Nanobody mutations against a bacterial methyltransferase

The target is a bacterial methyltransferase, or possibly one domain of it: MGSDSLYQAIWAVVATVPPGWVTTYGEVARRLERCGSRQVGYALSALEAGSDIPWHRVVNRLGEISPRSQGDDHHQRERLEEEGVLFDGRGRIDLERYRWELGWESGRGERR

The starting nanobody, numbered sequentially along its chain: EVQLVESGGGLVQPGGSLRLSCAASGSLEGVILWAWYRQAPGKGRELVAGIDVLGRLTYADSVKGRFTISRDNAKNTLYLQMNSLRPEDTAVYYCAFSQLEIKSQKIKEYWGQGTLVTVSS

All structures and binding outcomes here were computed, and none was measured.

The first candidate put tyrosine in place of Glu29 in CDR1 and isoleucine in place of Arg56 in CDR2. Glu29 had grazed the target's Gln8, while Arg56 had hydrogen-bonded to the backbone of target Glu101 and rested on Trp104. Predicted affinity held level, and the starting design remained the parent. Tyr29 found no steady partner and Ile56 only brushed the target, suggesting that the arginine's hydrogen bond was dispensable.

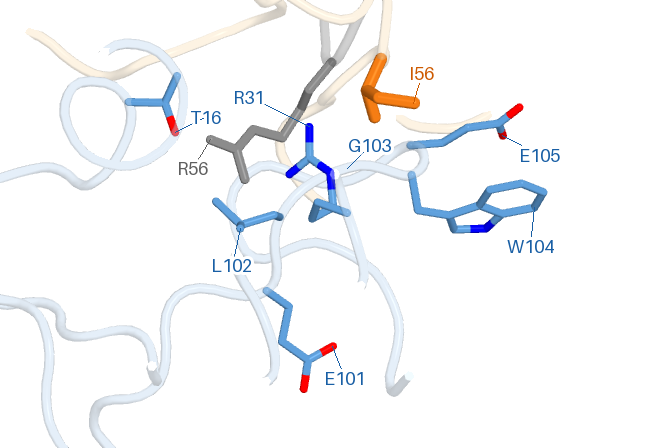
Isoleucine in place of Arg56 near target Arg31, Glu101 and Trp104, with the old side chain gray, the new one orange and the target blue. Dashes in these pictures mark polar contacts in a single prediction; the discussion ignores those that don't recur across predictions.

Next, phenylalanine replaced both Leu54, which lay against target Val13 and Arg31, and Leu57, which skimmed target Glu105. This candidate scored below the parent. It could not be placed reliably on the target, so crowding by a ring at the more engaged position 54 is only a guess.

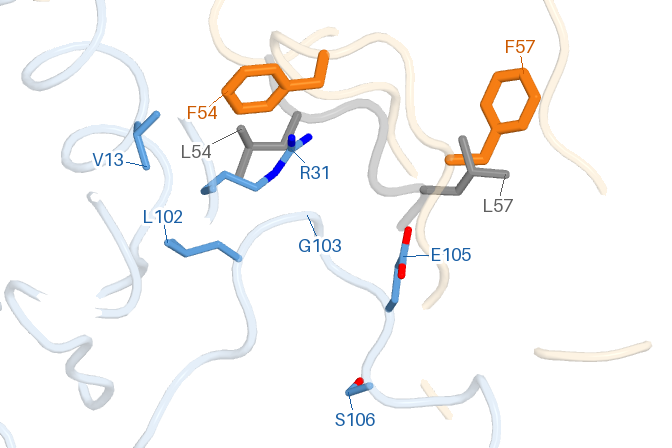
Phenylalanines in place of Leu54 and Leu57, with target Val13, Arg31 and Glu105.

Phenylalanine in place of Leu57 was then paired with valine in place of Glu29, both at lightly touching positions. Predicted affinity was essentially unchanged. Val29 made no lasting contact and Phe57 grazed target Trp104. Tolerance of this ring pointed to Phe54 as the likelier cause of the previous loss.

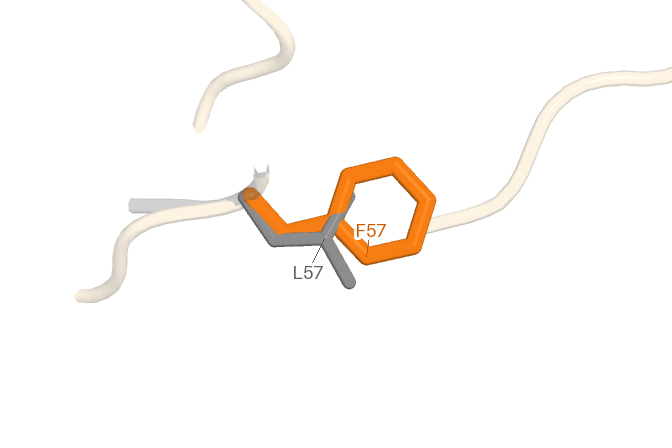
Phenylalanine in place of Leu57, with the old binder laid onto the new pose.

Another candidate carried methionine in place of Arg56 and glutamate in place of Lys106 in CDR3. Arg56 had reached target Glu101 and Trp104, while the lysine had hydrogen-bonded to the target's Gly50 backbone and leaned on its Asp52. Predicted affinity fell, and the pose was uncertain. Since Arg56 had seemed replaceable, a negative charge beside the target's aspartate was the more plausible problem.

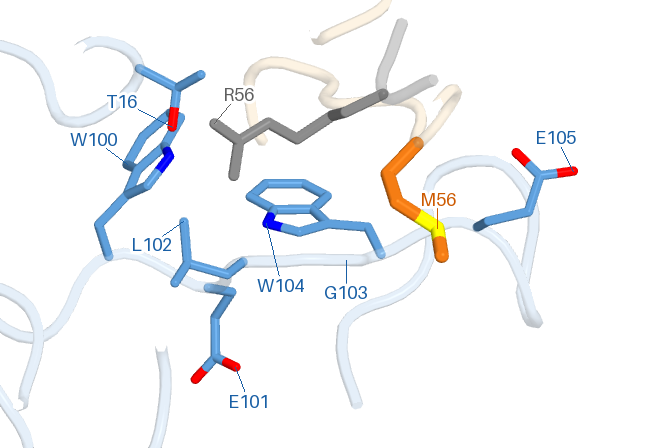
Methionine in place of Arg56, with target Glu101 and Trp104.

In CDR3, valine went in place of Ile102, which touched target Gln8, and leucine in place of Ile107, which held target Asp52 through packing and a backbone hydrogen bond. Predicted affinity decreased. Both new residues kept those contacts, leaving the loss unexplained.

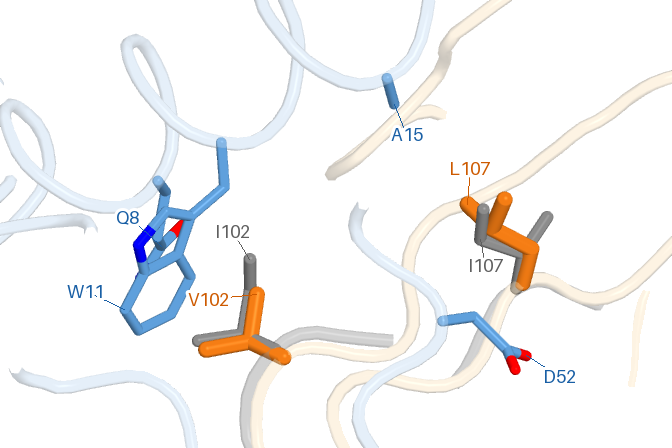
Valine in place of Ile102 and leucine in place of Ile107, with target Gln8 and Asp52.

Isoleucine was tried alone in place of Gly30, a CDR1 residue with no stable contact. Predicted affinity rose, and this candidate became the parent. Ile30 settled against Gln8 on a target helix, probably covering surface that glycine, lacking a side chain, had left open.

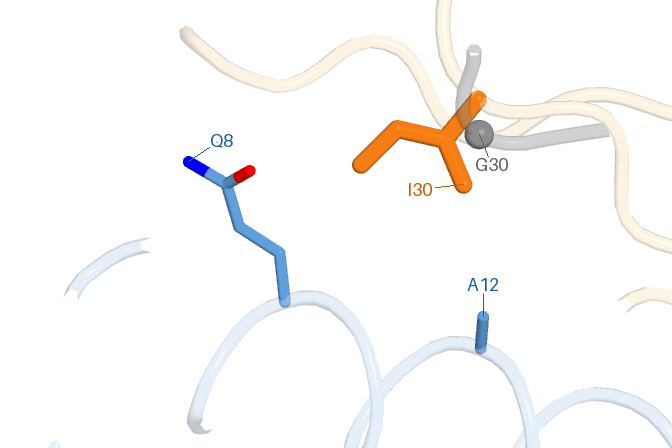
Isoleucine in place of Gly30, with target Gln8 and Ala12.

Leucine then went in place of Val53, the CDR2 residue sitting on target Ala12. The candidate scored below the parent. Leu53 kept Ala12 and also reached Thr16, so extra contact was not enough; the longer side chain may have fitted less well against the helix.

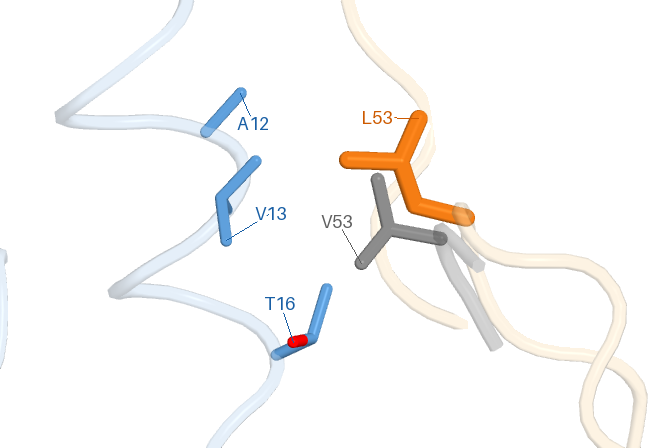
Leucine in place of Val53, with target Ala12, Val13 and Thr16 and the old binder laid onto the new pose.

Asparagine in place of Arg56 came with proline in place of Ile102. In this parent the arginine only skimmed target Glu101 and Glu105, and the isoleucine rested on target Gln8. Predicted affinity increased, and both mutations were carried forward. Asn56 grazed target Arg31 and Leu102, and Pro102 kept Gln8. The binder's Leu100 gained target Ala12, although its Lys106 lost a salt bridge to target Asp52. Proline may have stiffened CDR3 usefully, but neither mutation was tested alone.

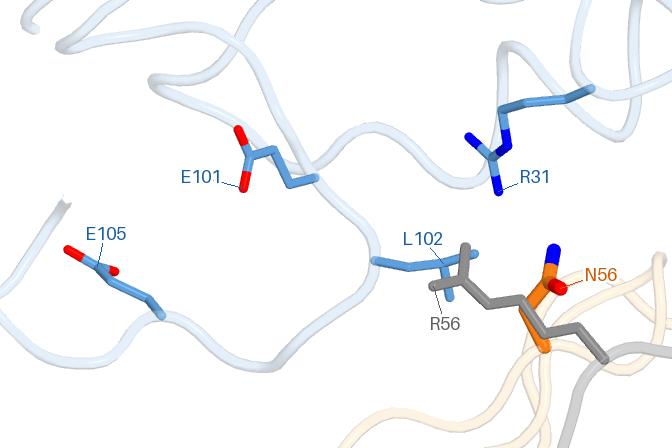
Asparagine in place of Arg56, with target Arg31, Glu101, Leu102 and Glu105.

The next candidate had valine in place of Ile30, now lightly touching target Gln8 and Ala12, and tyrosine in place of Ile107, which lay on target Asp52 and Ile53 and made its backbone hydrogen bond. Predicted affinity fell sharply, with no dependable pose. A shorter side chain at 30, an oversized ring at 107, or both could have been responsible.

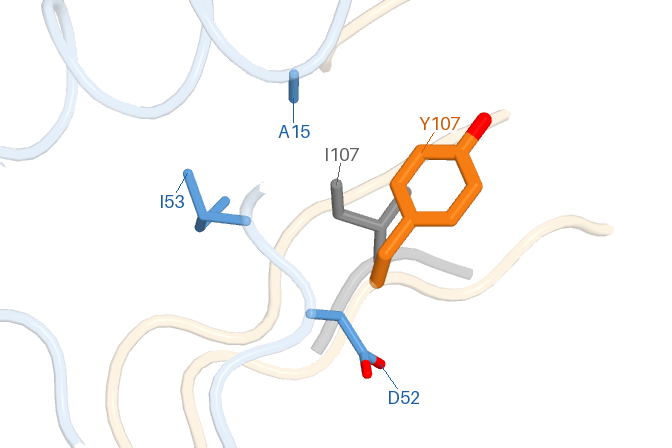
Tyrosine in place of Ile107, with target Ala15, Asp52 and Ile53.

Glutamate was put in place of Thr58, which rested on target Trp104, and threonine in place of the unengaged Glu109 in CDR3. The candidate scored level with the parent. Glu58 kept Trp104 and formed a salt bridge with target Arg108, while Thr109 stayed clear. A charge pair near the target's tail may be too exposed to contribute much.

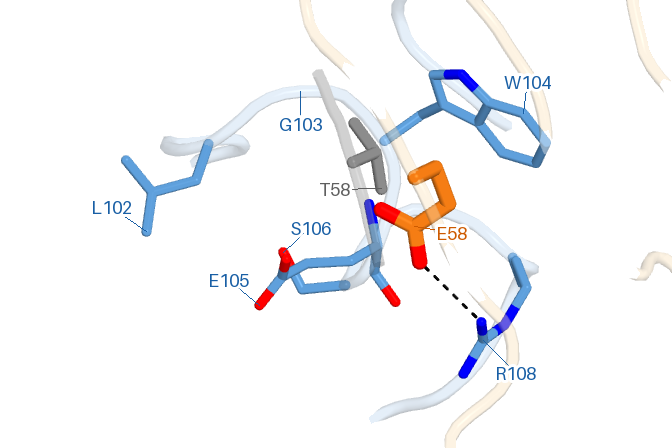
Glutamate in place of Thr58, with target Trp104 and Arg108.

Tryptophan in place of Asn56, which grazed target Arg31 and Leu102, was combined with asparagine in place of Thr58, the neighbor of target Trp104. Predicted affinity hardly moved. The pose shifted, with Trp56 meeting target Glu110 and Arg111 and Asn58 retaining Trp104. Again, contacts with the tail seemed to be worth little.

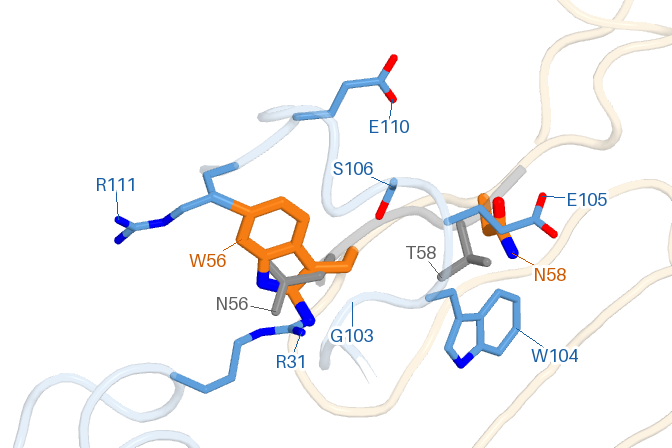
Tryptophan in place of Asn56 and asparagine in place of Thr58, with target Trp104, Glu110 and Arg111.

Serine then went in place of Ile30, near target Gln8 and Ala12, and leucine in place of the binder's Asp52, which brushed target Thr16. Predicted affinity decreased steeply. Ser30 made no steady contact and the binder's Leu100 lost Ala12, even as Leu52 settled on Thr16 and the Lys106 salt bridge returned. Both large losses so far involved shrinking Ile30, which implicated that position without isolating it.

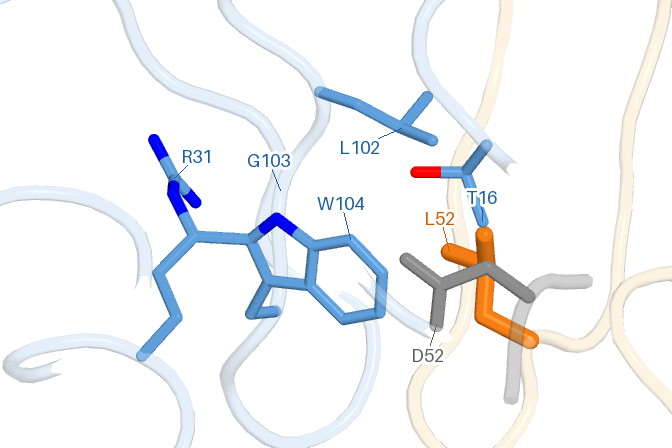
Leucine in place of the binder's Asp52, with target Thr16 and Trp104.

Isoleucine was tried in place of the same Asp52, beside target Thr16, along with leucine in place of Tyr59, which had no regular partner. Predicted affinity stayed about the same. Ile52 lay against target Trp104 and Leu59 skimmed target Ser106. Position 52 could apparently accept a hydrophobic residue, adding to the suspicion of Ser30.

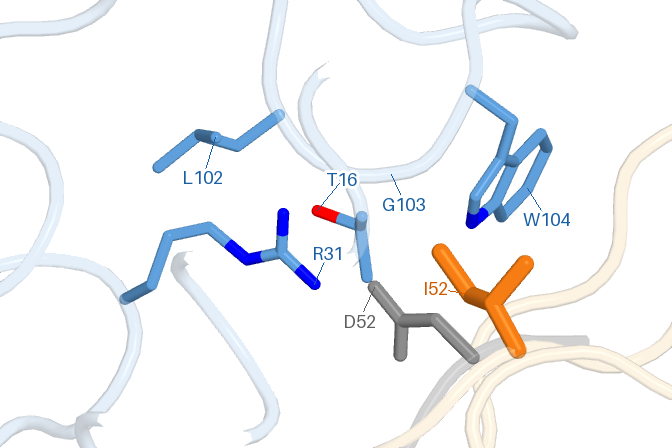
Isoleucine in place of the binder's Asp52, with target Thr16 and Trp104.

In CDR1, isoleucine went in place of Leu28 and arginine in place of Leu33, neither of which had touched the target steadily. This candidate scored above the parent and replaced it. Ile28 remained out of contact, but Arg33 hydrogen-bonded to the backbone of target Ala15 and Thr16 and lay against Trp104. Arginine suits the free carbonyls at the end of a helix, making it the likelier contributor, though the two mutations were not separated.

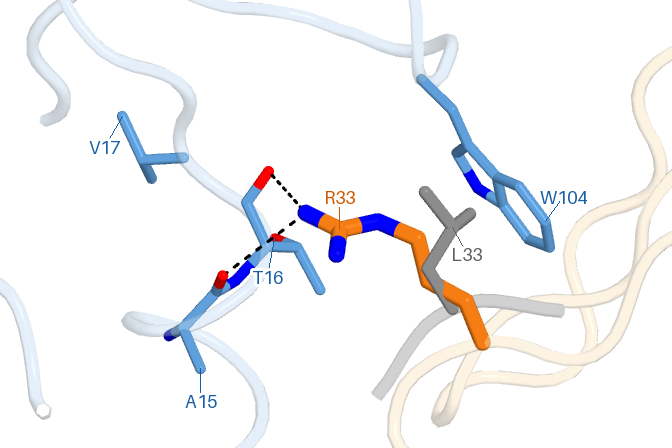
Arginine in place of Leu33, with target Ala15, Thr16 and Trp104.

Threonine in place of Ser98, an unengaged CDR3 residue, accompanied leucine in place of Ile107, which now touched target Ala15, Asp52 and Ile53. Predicted affinity was little changed. Thr98 made no steady contact. Leu107 lost Ile53 but kept the other two and the backbone hydrogen bond, which apparently sufficed.

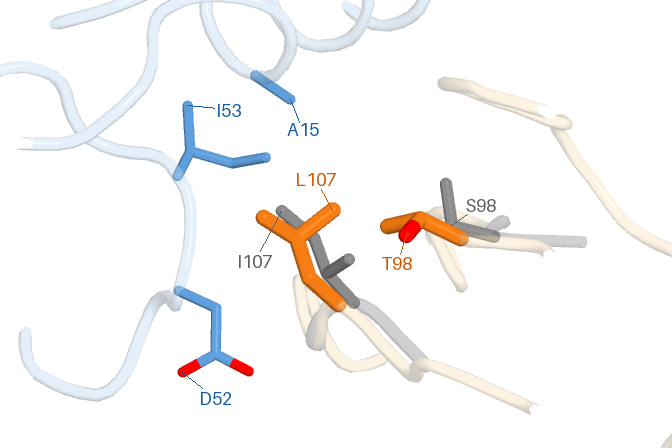
Threonine in place of Ser98 and leucine in place of Ile107, with target Ala15, Asp52 and Ile53.

Leucine was again put in place of Val53, now against target Ala12 and Val13, this time with threonine in place of the noncontacting Ser104 in CDR3. Predicted affinity fell. Leu53 kept only Ala12, and Thr104 found no partner. Together with the earlier single mutation, this suggested that the helix accommodates the compact valine better.

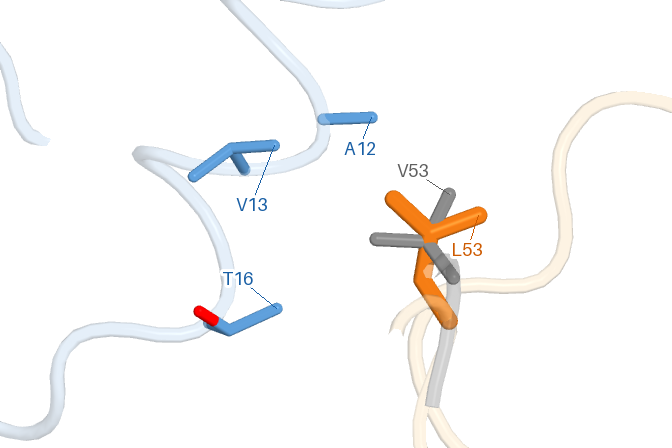
Leucine in place of Val53, with target Ala12, Val13 and Thr16.

Tyrosine alone went in place of Pro102, which rested on target Gln8. The candidate scored below the parent. Tyr102 still touched Gln8, but the binder's Leu100 lost target Ala12. Since valine and isoleucine had also reached Gln8, proline's value may lie in shaping the loop.

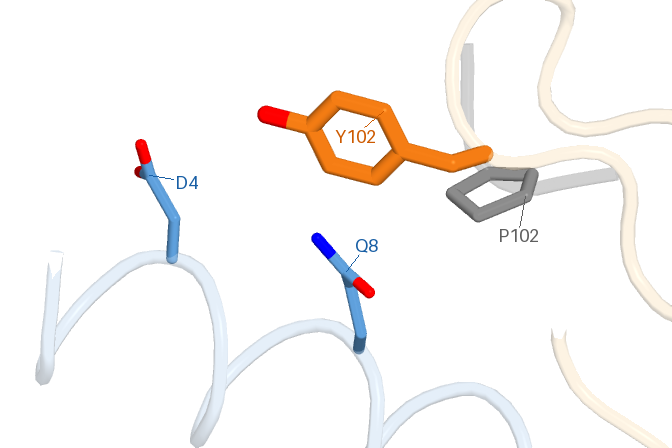
Tyrosine in place of Pro102, with target Asp4 and Gln8.

Leucine was also tested by itself in place of Ile107, against target Ala15, Asp52 and Ile53. Predicted affinity held steady, and the parent was retained. Leu107 again gave up Ile53 while preserving the backbone hydrogen bond. This made Val102 the likelier cause of the earlier loss with Leu107, albeit in a different parent.

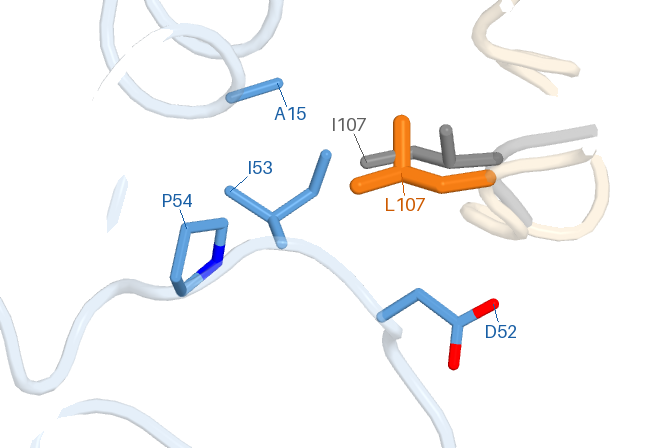
Leucine in place of Ile107, with target Ala15, Asp52 and Ile53.

The best design therefore carried Ile28, Ile30, Arg33, Asn56 and Pro102. Its predicted affinity was far above that of the start, and its interface was modelled with confidence: EVQLVESGGGLVQPGGSLRLSCAASGSIEIVIRWAWYRQAPGKGRELVAGIDVLGNLTYADSVKGRFTISRDNAKNTLYLQMNSLRPEDTAVYYCAFSQLEPKSQKIKEYWGQGTLVTVSS

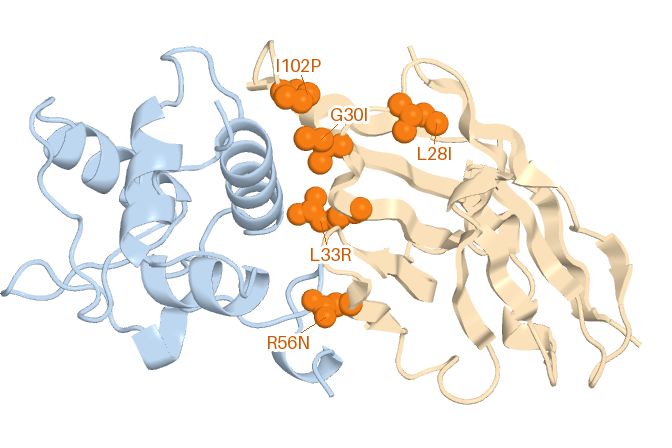
The final complex, with the target pale blue, the binder pale orange and the mutated side chains as orange spheres.

The predictions favored a binder that covered the target's helix from Gln8 to Thr16 with well-fitted aliphatic side chains: isoleucine at 30 and 32, valine at 53, and leucine at 54 and 100. They favored proline at 102 and, probably, arginine at 33 to engage the helix end and target Trp104. On the neighboring target loop, the binder's Gln105 hydrogen-bonded to Glu48, Ser51 and Asp52, and Lys106 to Gly50, while position 107 accepted isoleucine or leucine. Binder positions 32, 100 and 105 were never varied, so their importance rests on contacts alone.

The clearest mutations to avoid were leucine at 53 and tyrosine at 102. Smaller residues at 30, valine at 102, aromatic rings at 54 or 107 and glutamate at 106 were also suspect, though each came with a second mutation. New contacts with the target's tail brought no predicted gain.